Designing a minibinder for cyanophage Pam3 baseplate plug gp18

A phenylalanine on a helix near the end of the chain is the landmark of this site on the cyanophage baseplate Pam3 plug gp18 domain-containing protein. The binder is a helical miniprotein of 93 residues. All structures and binding effects here are inferred by computation, not observed in experiments.

Target sequence: MTPLNFQAGFTDQTLQAVFDDTPVSLRLRWNERFGFWSLGIYDRESVPIITGVKLVQNYPLLKNFSLDNFTGDLYFIRTYGEKTRPDIDSIGGDHLLLYASKEEINEFISTNG

Starting binder: QELRFSLRELFRLMKKELLEEFKGKTKDPQTALFTAFLQMKFIALEETGSDSMDVPYSEETVKKIIRKMVKRLGLSEKFSDKLIDYVFKKKRQ

Predicted starting complex, target first:
Amino acid sequence: MTPLNFQAGFTDQTLQAVFDDTPVSLRLRWNERFGFWSLGIYDRESVPIITGVKLVQNYPLLKNFSLDNFTGDLYFIRTYGEKTRPDIDSIGGDHLLLYASKEEINEFISTNG
Amino acid sequence: QELRFSLRELFRLMKKELLEEFKGKTKDPQTALFTAFLQMKFIALEETGSDSMDVPYSEETVKKIIRKMVKRLGLSEKFSDKLIDYVFKKKRQ
């Protein structure tokens, strides 16, 4: 699994990453009006793959989408502290965005069965 | 003698108890179970530098994984103690 190390203190930032050998650009923005982090994923041509993904805790963020560019999923987990919901300080703080490959998800399925 | 667990074996021993605990607390216990699986792997990586499913881990490491995972999931210390006791009892069988 791949940790996505966004920095604290920015309400809008971009990070380069590789999902399943596919280069992607990730844009993370704080939604001030509704109080959540919104993620956009772009290919190397800056074409949107998916946008408007709300970072919720402990949920497969891409579960309901069929994407051709990669087959894994994203998870937003708490690594310390006691928050029950992410807030503006969660990024670069007590939450971590993780990419899990399909192979890693399959490890769960085979271990769970 | 000291017991050793792979992460694969550890998760299989924990699975039923975790699922029972989640059923009263979430709309989607299977997603919560997968979150527990990810936490187990991530904590193993933090504690040892490896998240391999098949290498054996010491009793001390396994207890740390269980305690940290349960706390990060927002579950009680009492459940953590119960889960440790259950897993080690089942392993000895």
């Amino acid at each position: 699994m791949t940790p996505l190390n966004f920095q604290a203190g920015f309400t809008d930032q971009t990070l380069q990453a590789v999902f399943d050998d596919t280069p992607v650009s990730l844009r993370l923005r704080w939604n001030e009006r509704f109080g959540f982090w919104s993620l956009g994923i772009y290919d190397r041509e800056s074409v949107p793959i998916i946008t408007g993904v709300k970072l919720v805790q402990n949920y497969p963020l891409l579960k309901n989408f069929s994407l051709d560019n990669f087959t894994g999923d994203l998870y937003f987990i708490r690594t310390y502290g006691e928050k029950t919901r992410p807030d503006i300080d969660s990024i670069g703080g007590d939450h971590l965005l993780l990419y899990a490959s399909k192979e890693e998800i399959n490890e769960f399925i085979s271990t769970n069965g | 003698q000291e017991l050793r667990f792979s992460l694969r074996e550890l998760f299989r021993l924990m699975k039923k108890e975790l699922l029972e605990e989640f059923k009263g607390k979430t709309k989607d216990p299977q997603t919560a179970l997968f979150t527990a699986f990810l936490q187990m792997k991530f904590i193993a990586l933090e504690e040892t530098g490896s998240d391999s499913m098949d290498v054996p881990y010491s009793e001390e490491t396994v207890k740390k994984i269980i305690r940290k995972m349960v706390k990060r999931l927002g579950l009680s210390e009492k459940f953590s103690d119960k889960l440790i006791d259950y897993v080690f009892k089942k392993k000895r069988q």

That landmark, target Phe108, is surrounded by binder Phe11 from helix 1 and Leu33, Phe34 and Phe37 from helix 2. Polar binder side chains reach target Ser110, Thr111 and Asn112 just beyond it, while binder helix 3 meets target Arg78 and Thr79. Each variant is made from the best design so far and compared with it.

1. Leu33Ile weakens the modelled interaction. Binder Leu33 rests against target Phe108, and with isoleucine the binder cannot be placed reliably. Branching next to the backbone may suit the helix or the ring less well, despite the unchanged size. Leucine stays.

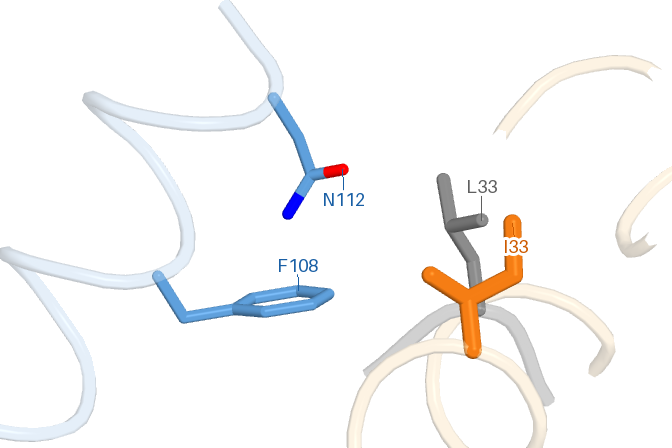
Leu33Ile near target Phe108 and Asn112, with the old side chain gray, the new one orange and target residues blue. These views use one predicted model apiece and draw its polar contacts as dashes; some don't hold up in repeat predictions, and the text doesn't count them.

2. With Lys41Asn, the modelled interaction gets much weaker. The lysine, on helix 2, forms a salt bridge with target Glu107, whereas the variant has no dependable pose. Asparagine is short and neutral, so it probably lacks both the reach and the charge for that partner.

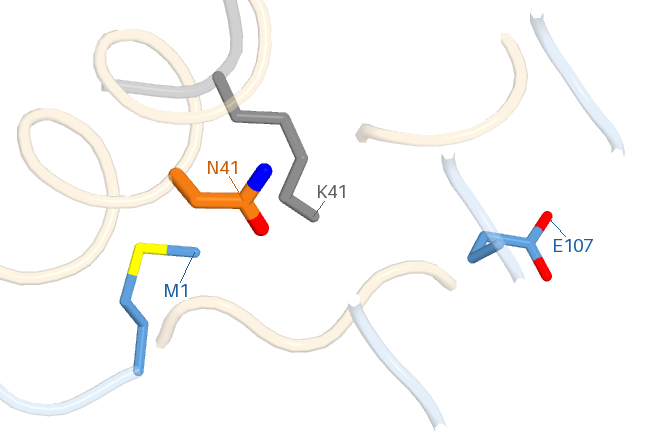
Lys41Asn with target Met1 and Glu107.

3. Phe11Gln+Phe42Met makes the modelled interaction far weaker. Binder Phe11 lies against target Phe108 and Thr111, and binder Phe42, on helix 2, sits among target Met1, Thr79, Leu96 and Leu98. The new contacts are uncertain. Removing rings from both patches plausibly costs nonpolar packing, but neither replacement can be blamed alone.

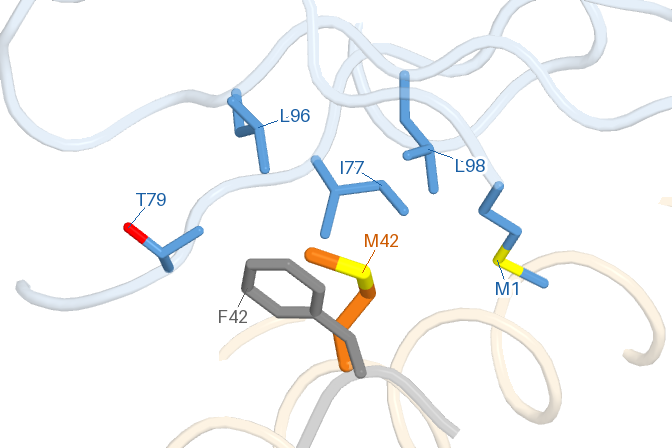
Phe42Met among target Met1, Ile77, Thr79, Leu96 and Leu98.

4. Lys15Arg gives a weaker modelled interaction. From helix 1, the lysine touches target Asn112 and hydrogen-bonds to its backbone. Arginine keeps the charge yet yields no trustworthy placement, which suggests that its bulkier tip fits poorly here.

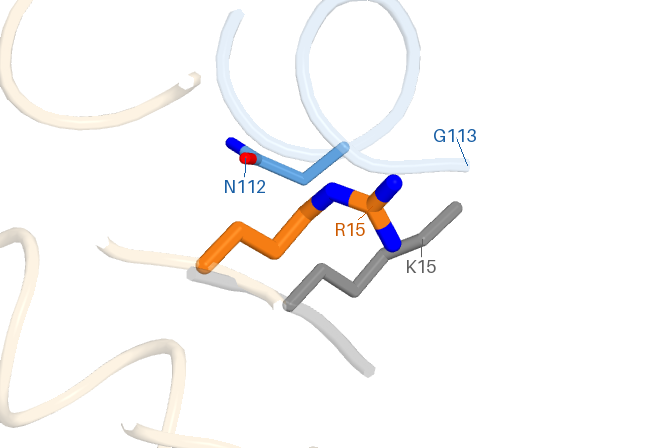
Lys15Arg beside target Asn112 and Gly113.

5. After Phe37Ala, the modelled interaction is weaker. The ring spans target Glu107, Phe108 and Thr111, while alanine reaches only Phe108. The binder shifts, bringing its Thr31, Phe34 and Leu38 against target Tyr75, Ala100 and Ile77, respectively. Meanwhile, binder Arg8 and Phe11 let go of target Thr111, and binder Arg12 loses its bond to the target Ser110 backbone. The large ring appears to help keep helix 1 seated too.

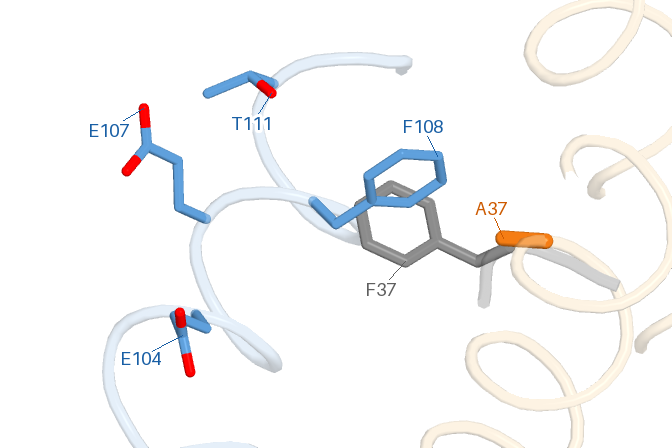
Phe37Ala facing target Glu104, Glu107, Phe108 and Thr111.

6. Arg8Lys+Lys41Tyr leaves the modelled interaction weaker. Binder Arg8, on helix 1, hydrogen-bonds to target Thr111, and binder Lys41 pairs with target Glu107. The variant's pose is unresolved. Tyrosine cannot form that salt bridge, a likely cost, though the effect of Arg8Lys is not separated from it.

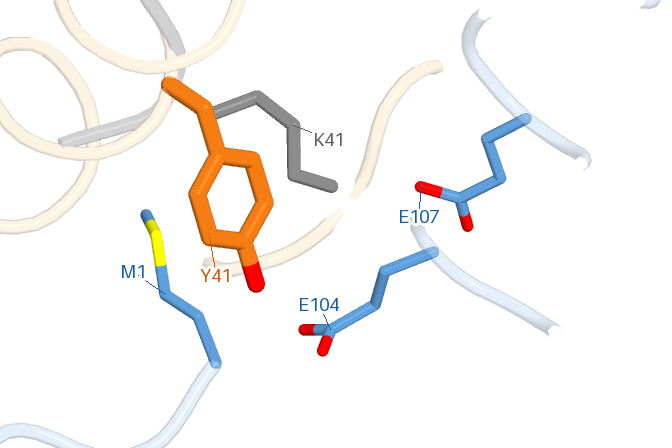
Lys41Tyr laid onto the earlier design's pose, with target Met1, Glu104 and Glu107.

7. Arg12Tyr sharply weakens the modelled interaction. This helix 1 arginine leans on target Thr111 and hydrogen-bonds to the backbone of Ser110 and Thr111. Free carbonyls at a helix end suit a positive group with several donors. Tyrosine presumably cannot imitate that, and no reliable pose emerges.

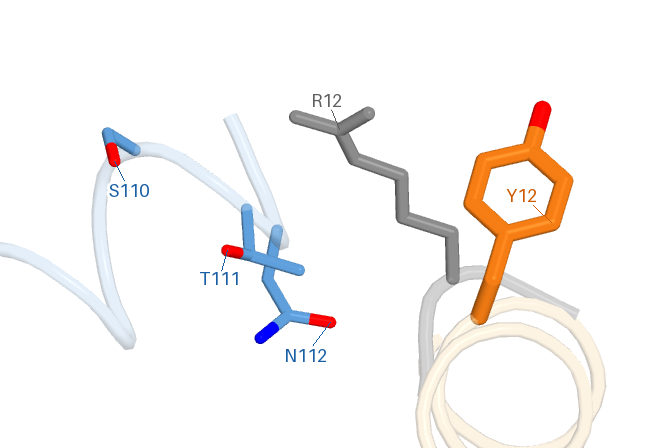
Arg12Tyr near target Ser110, Thr111 and Asn112.

8. For Leu33Ile+Phe42Met, the modelled interaction comes out weaker. The original residues contact target Phe108 and the patch around target Leu96, respectively; where the new ones sit is unclear. Leu33Ile is already unfavorable alone, so this says little about methionine at 42 except that it brings no rescue.

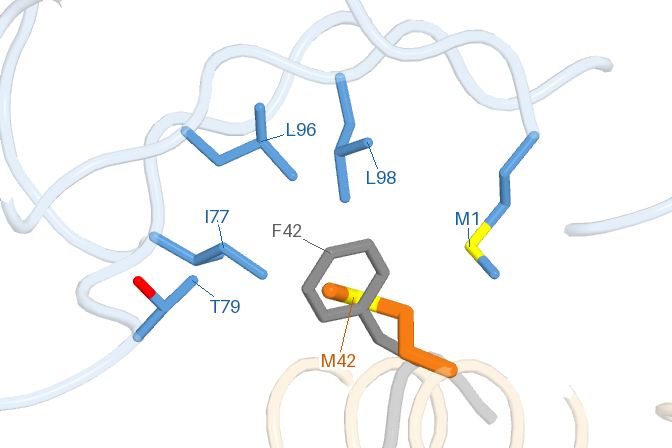
Phe42Met with target Met1, Ile77, Thr79, Leu96 and Leu98.

9. Gln30Met produces a much weaker modelled interaction. The glutamine, on helix 2, hydrogen-bonds to target Asn112. Methionine has a similar length but no amide, which may be why the variant finds no convincing position on the target.

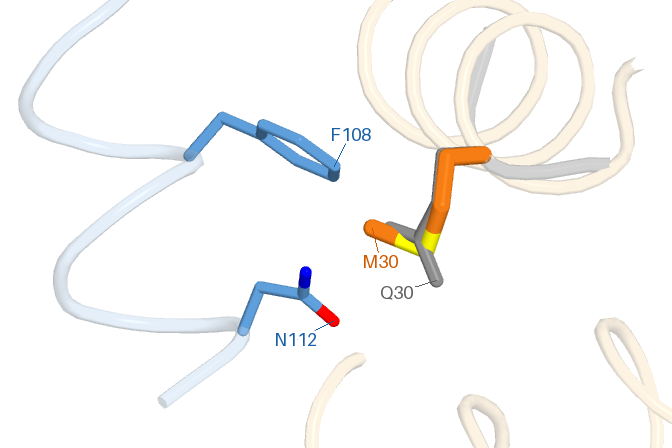
Gln30Met laid onto the earlier design's pose, with target Phe108 and Asn112.

10. With Gln30Lys, the modelled interaction is also far weaker. No dependable pose shows what becomes of the bond to target Asn112. Lysine can donate hydrogen bonds, so polarity alone seems insufficient; a neutral amide that both donates and accepts may be what fits. The starting binder remains the best design so far.

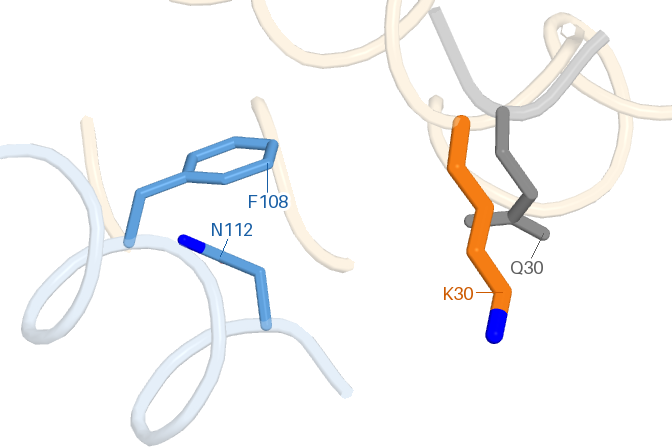
Gln30Lys near target Phe108 and Asn112.

11. Thr35Gln leaves the modelled interaction about the same. On helix 2, glutamine keeps threonine's contact with target Asn58 and adds a hydrogen bond to it, and binder Asp51 gains one to the target Met1 backbone. However, binder Arg12 loses its hold on target Ser110 and Thr111. The changes may cancel, and threonine is retained.

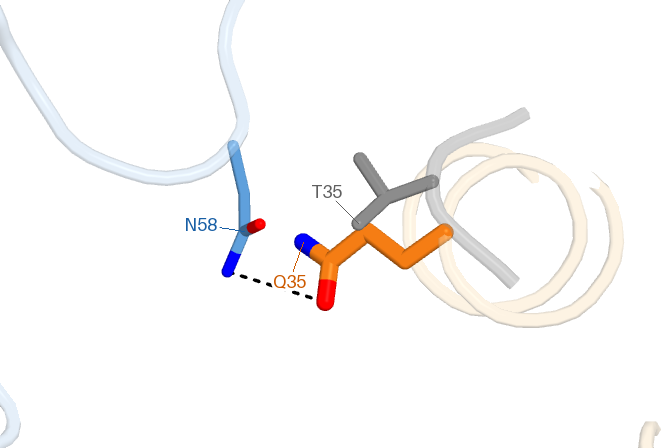
Thr35Gln beside target Asn58.

12. Arg8Asn+Arg12Leu weakens the modelled interaction greatly. Both arginines hydrogen-bond to the end of the target helix, around Thr111, and without them the binder's placement is uncertain. Asparagine is shorter and leucine's side chain cannot hydrogen-bond, so either or both could be responsible.

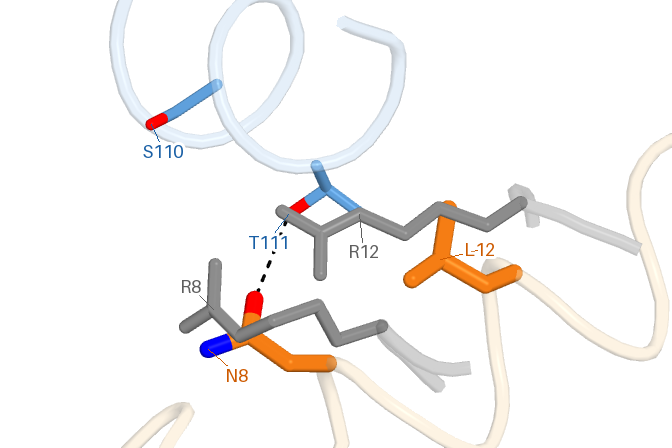
Arg8Asn+Arg12Leu with target Ser110 and Thr111.

13. Thr26Gly makes the modelled interaction stronger. Neither residue at this binder loop position keeps contact with the target, but binder Lys15 gains a hydrogen bond to the target Asn112 side chain. Glycine allows backbone angles that threonine resists, and may let helices 1 and 2 settle better. This becomes the best design so far.

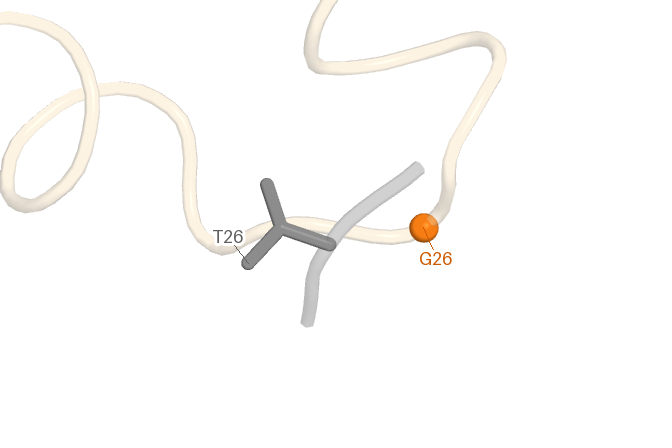
Thr26Gly, with no target residue close enough to be drawn.

14. With Lys15Asn+Phe34Met, the modelled interaction gets much stronger. Binder Asn15 hydrogen-bonds to the target Asn112 side chain, without lysine's backbone bond. Binder Met34 meets target Tyr75, Ile105 and Phe108, just as phenylalanine does, and binder Leu38 now reaches target Ala100. Flexible methionine may let helix 2 nestle closer, or the compact amide may suit Asn112 better. The credit cannot be divided, and both are carried forward.

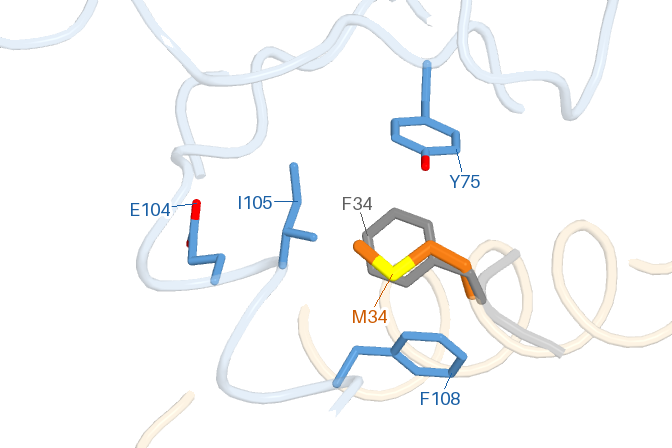
Phe34Met among target Tyr75, Glu104, Ile105 and Phe108.

15. Met34His results in a far weaker modelled interaction. Histidine still touches target Ile105 and Phe108 but loses Tyr75, and binder Leu38 trades target Ala100 for Met1. A polar ring is probably a poor match for a hydrophobic patch that accepts methionine or phenylalanine. Methionine stays.

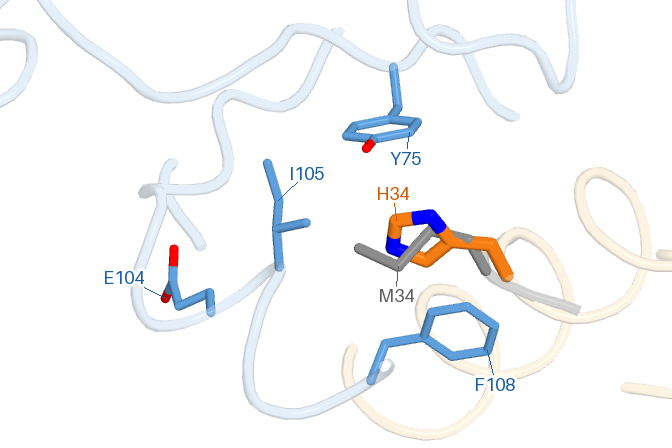
Met34His among target Tyr75, Glu104, Ile105 and Phe108.

16. Met14Phe strengthens the modelled interaction. This helix 1 position has no lasting target contact before or after, but neighboring binder Asn15 gains a hydrogen bond to the target Asn112 backbone. The effect looks indirect, perhaps through firmer packing within the binder. The replacement is kept.

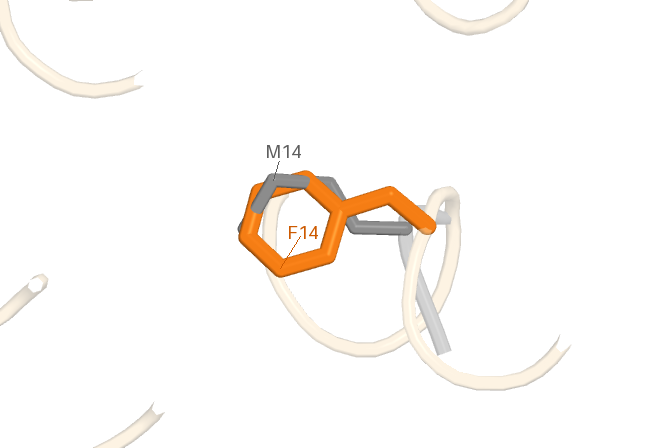
Met14Phe, with no target residue near enough to be shown.

17. After Lys71Gln, the modelled interaction is essentially unchanged. This helix 3 residue bonds to target Arg78 through its own backbone, which works with either side chain. Glutamine adds a hydrogen bond to the target Gly81 backbone without evident benefit, and is not carried forward.

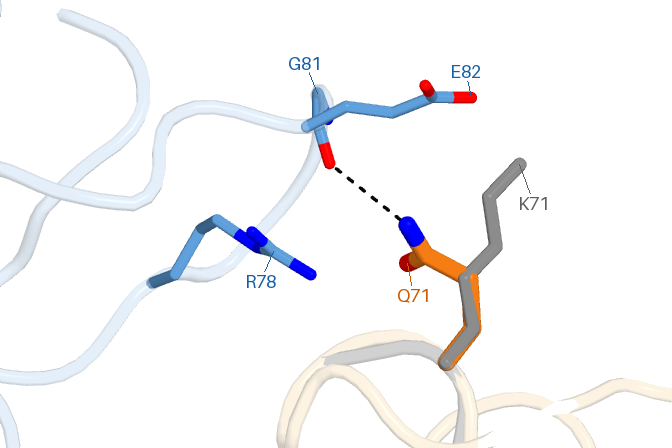
Lys71Gln near target Arg78, Gly81 and Glu82.

The best design overall is Met14Phe+Lys15Asn+Thr26Gly+Phe34Met, whose modelled interaction is far stronger than the starting binder's and whose interface is predicted with confidence.

Final binder: QELRFSLRELFRLFNKELLEEFKGKGKDPQTALMTAFLQMKFIALEETGSDSMDVPYSEETVKKIIRKMVKRLGLSEKFSDKLIDYVFKKKRQ

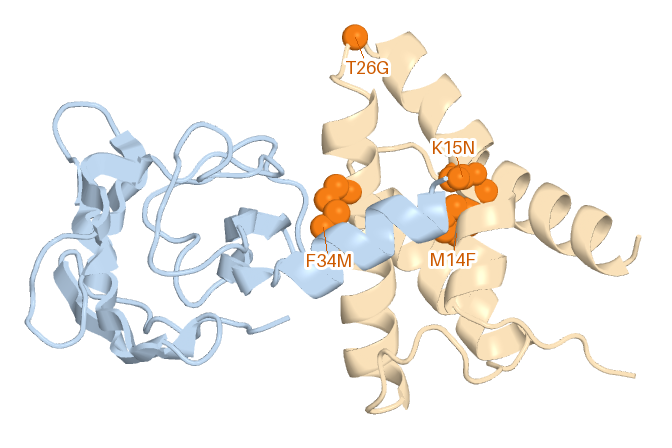
The final complex, with the target pale blue, the binder pale orange and side chains that differ from the start as orange spheres.

The predictions favor a hydrophobic center around target Phe108, built from binder Phe11, leucine rather than isoleucine at 33, and a large ring at 37. Position 34 suits a nonpolar side chain that also reaches target Tyr75: methionine does best, in company with Asn15, and histidine does poorly. Binder Phe42 covers the patch at target Leu96 and Leu98, though neither it nor Phe11 is tested alone.

Around that center, they favor specific polar partners: binder Lys41 for target Glu107, arginine at 12 and probably at 8 for the end of the target helix, and amides at 15 and 30 for target Asn112. Away from the interface, binder Gly26 and Phe14 each help. The predictions argue against shrinking the ring at 37, neutralizing 41, giving up Arg12 or Gln30, or placing arginine at 15, and an extra hydrogen bond from 35 or 71 brings no net gain.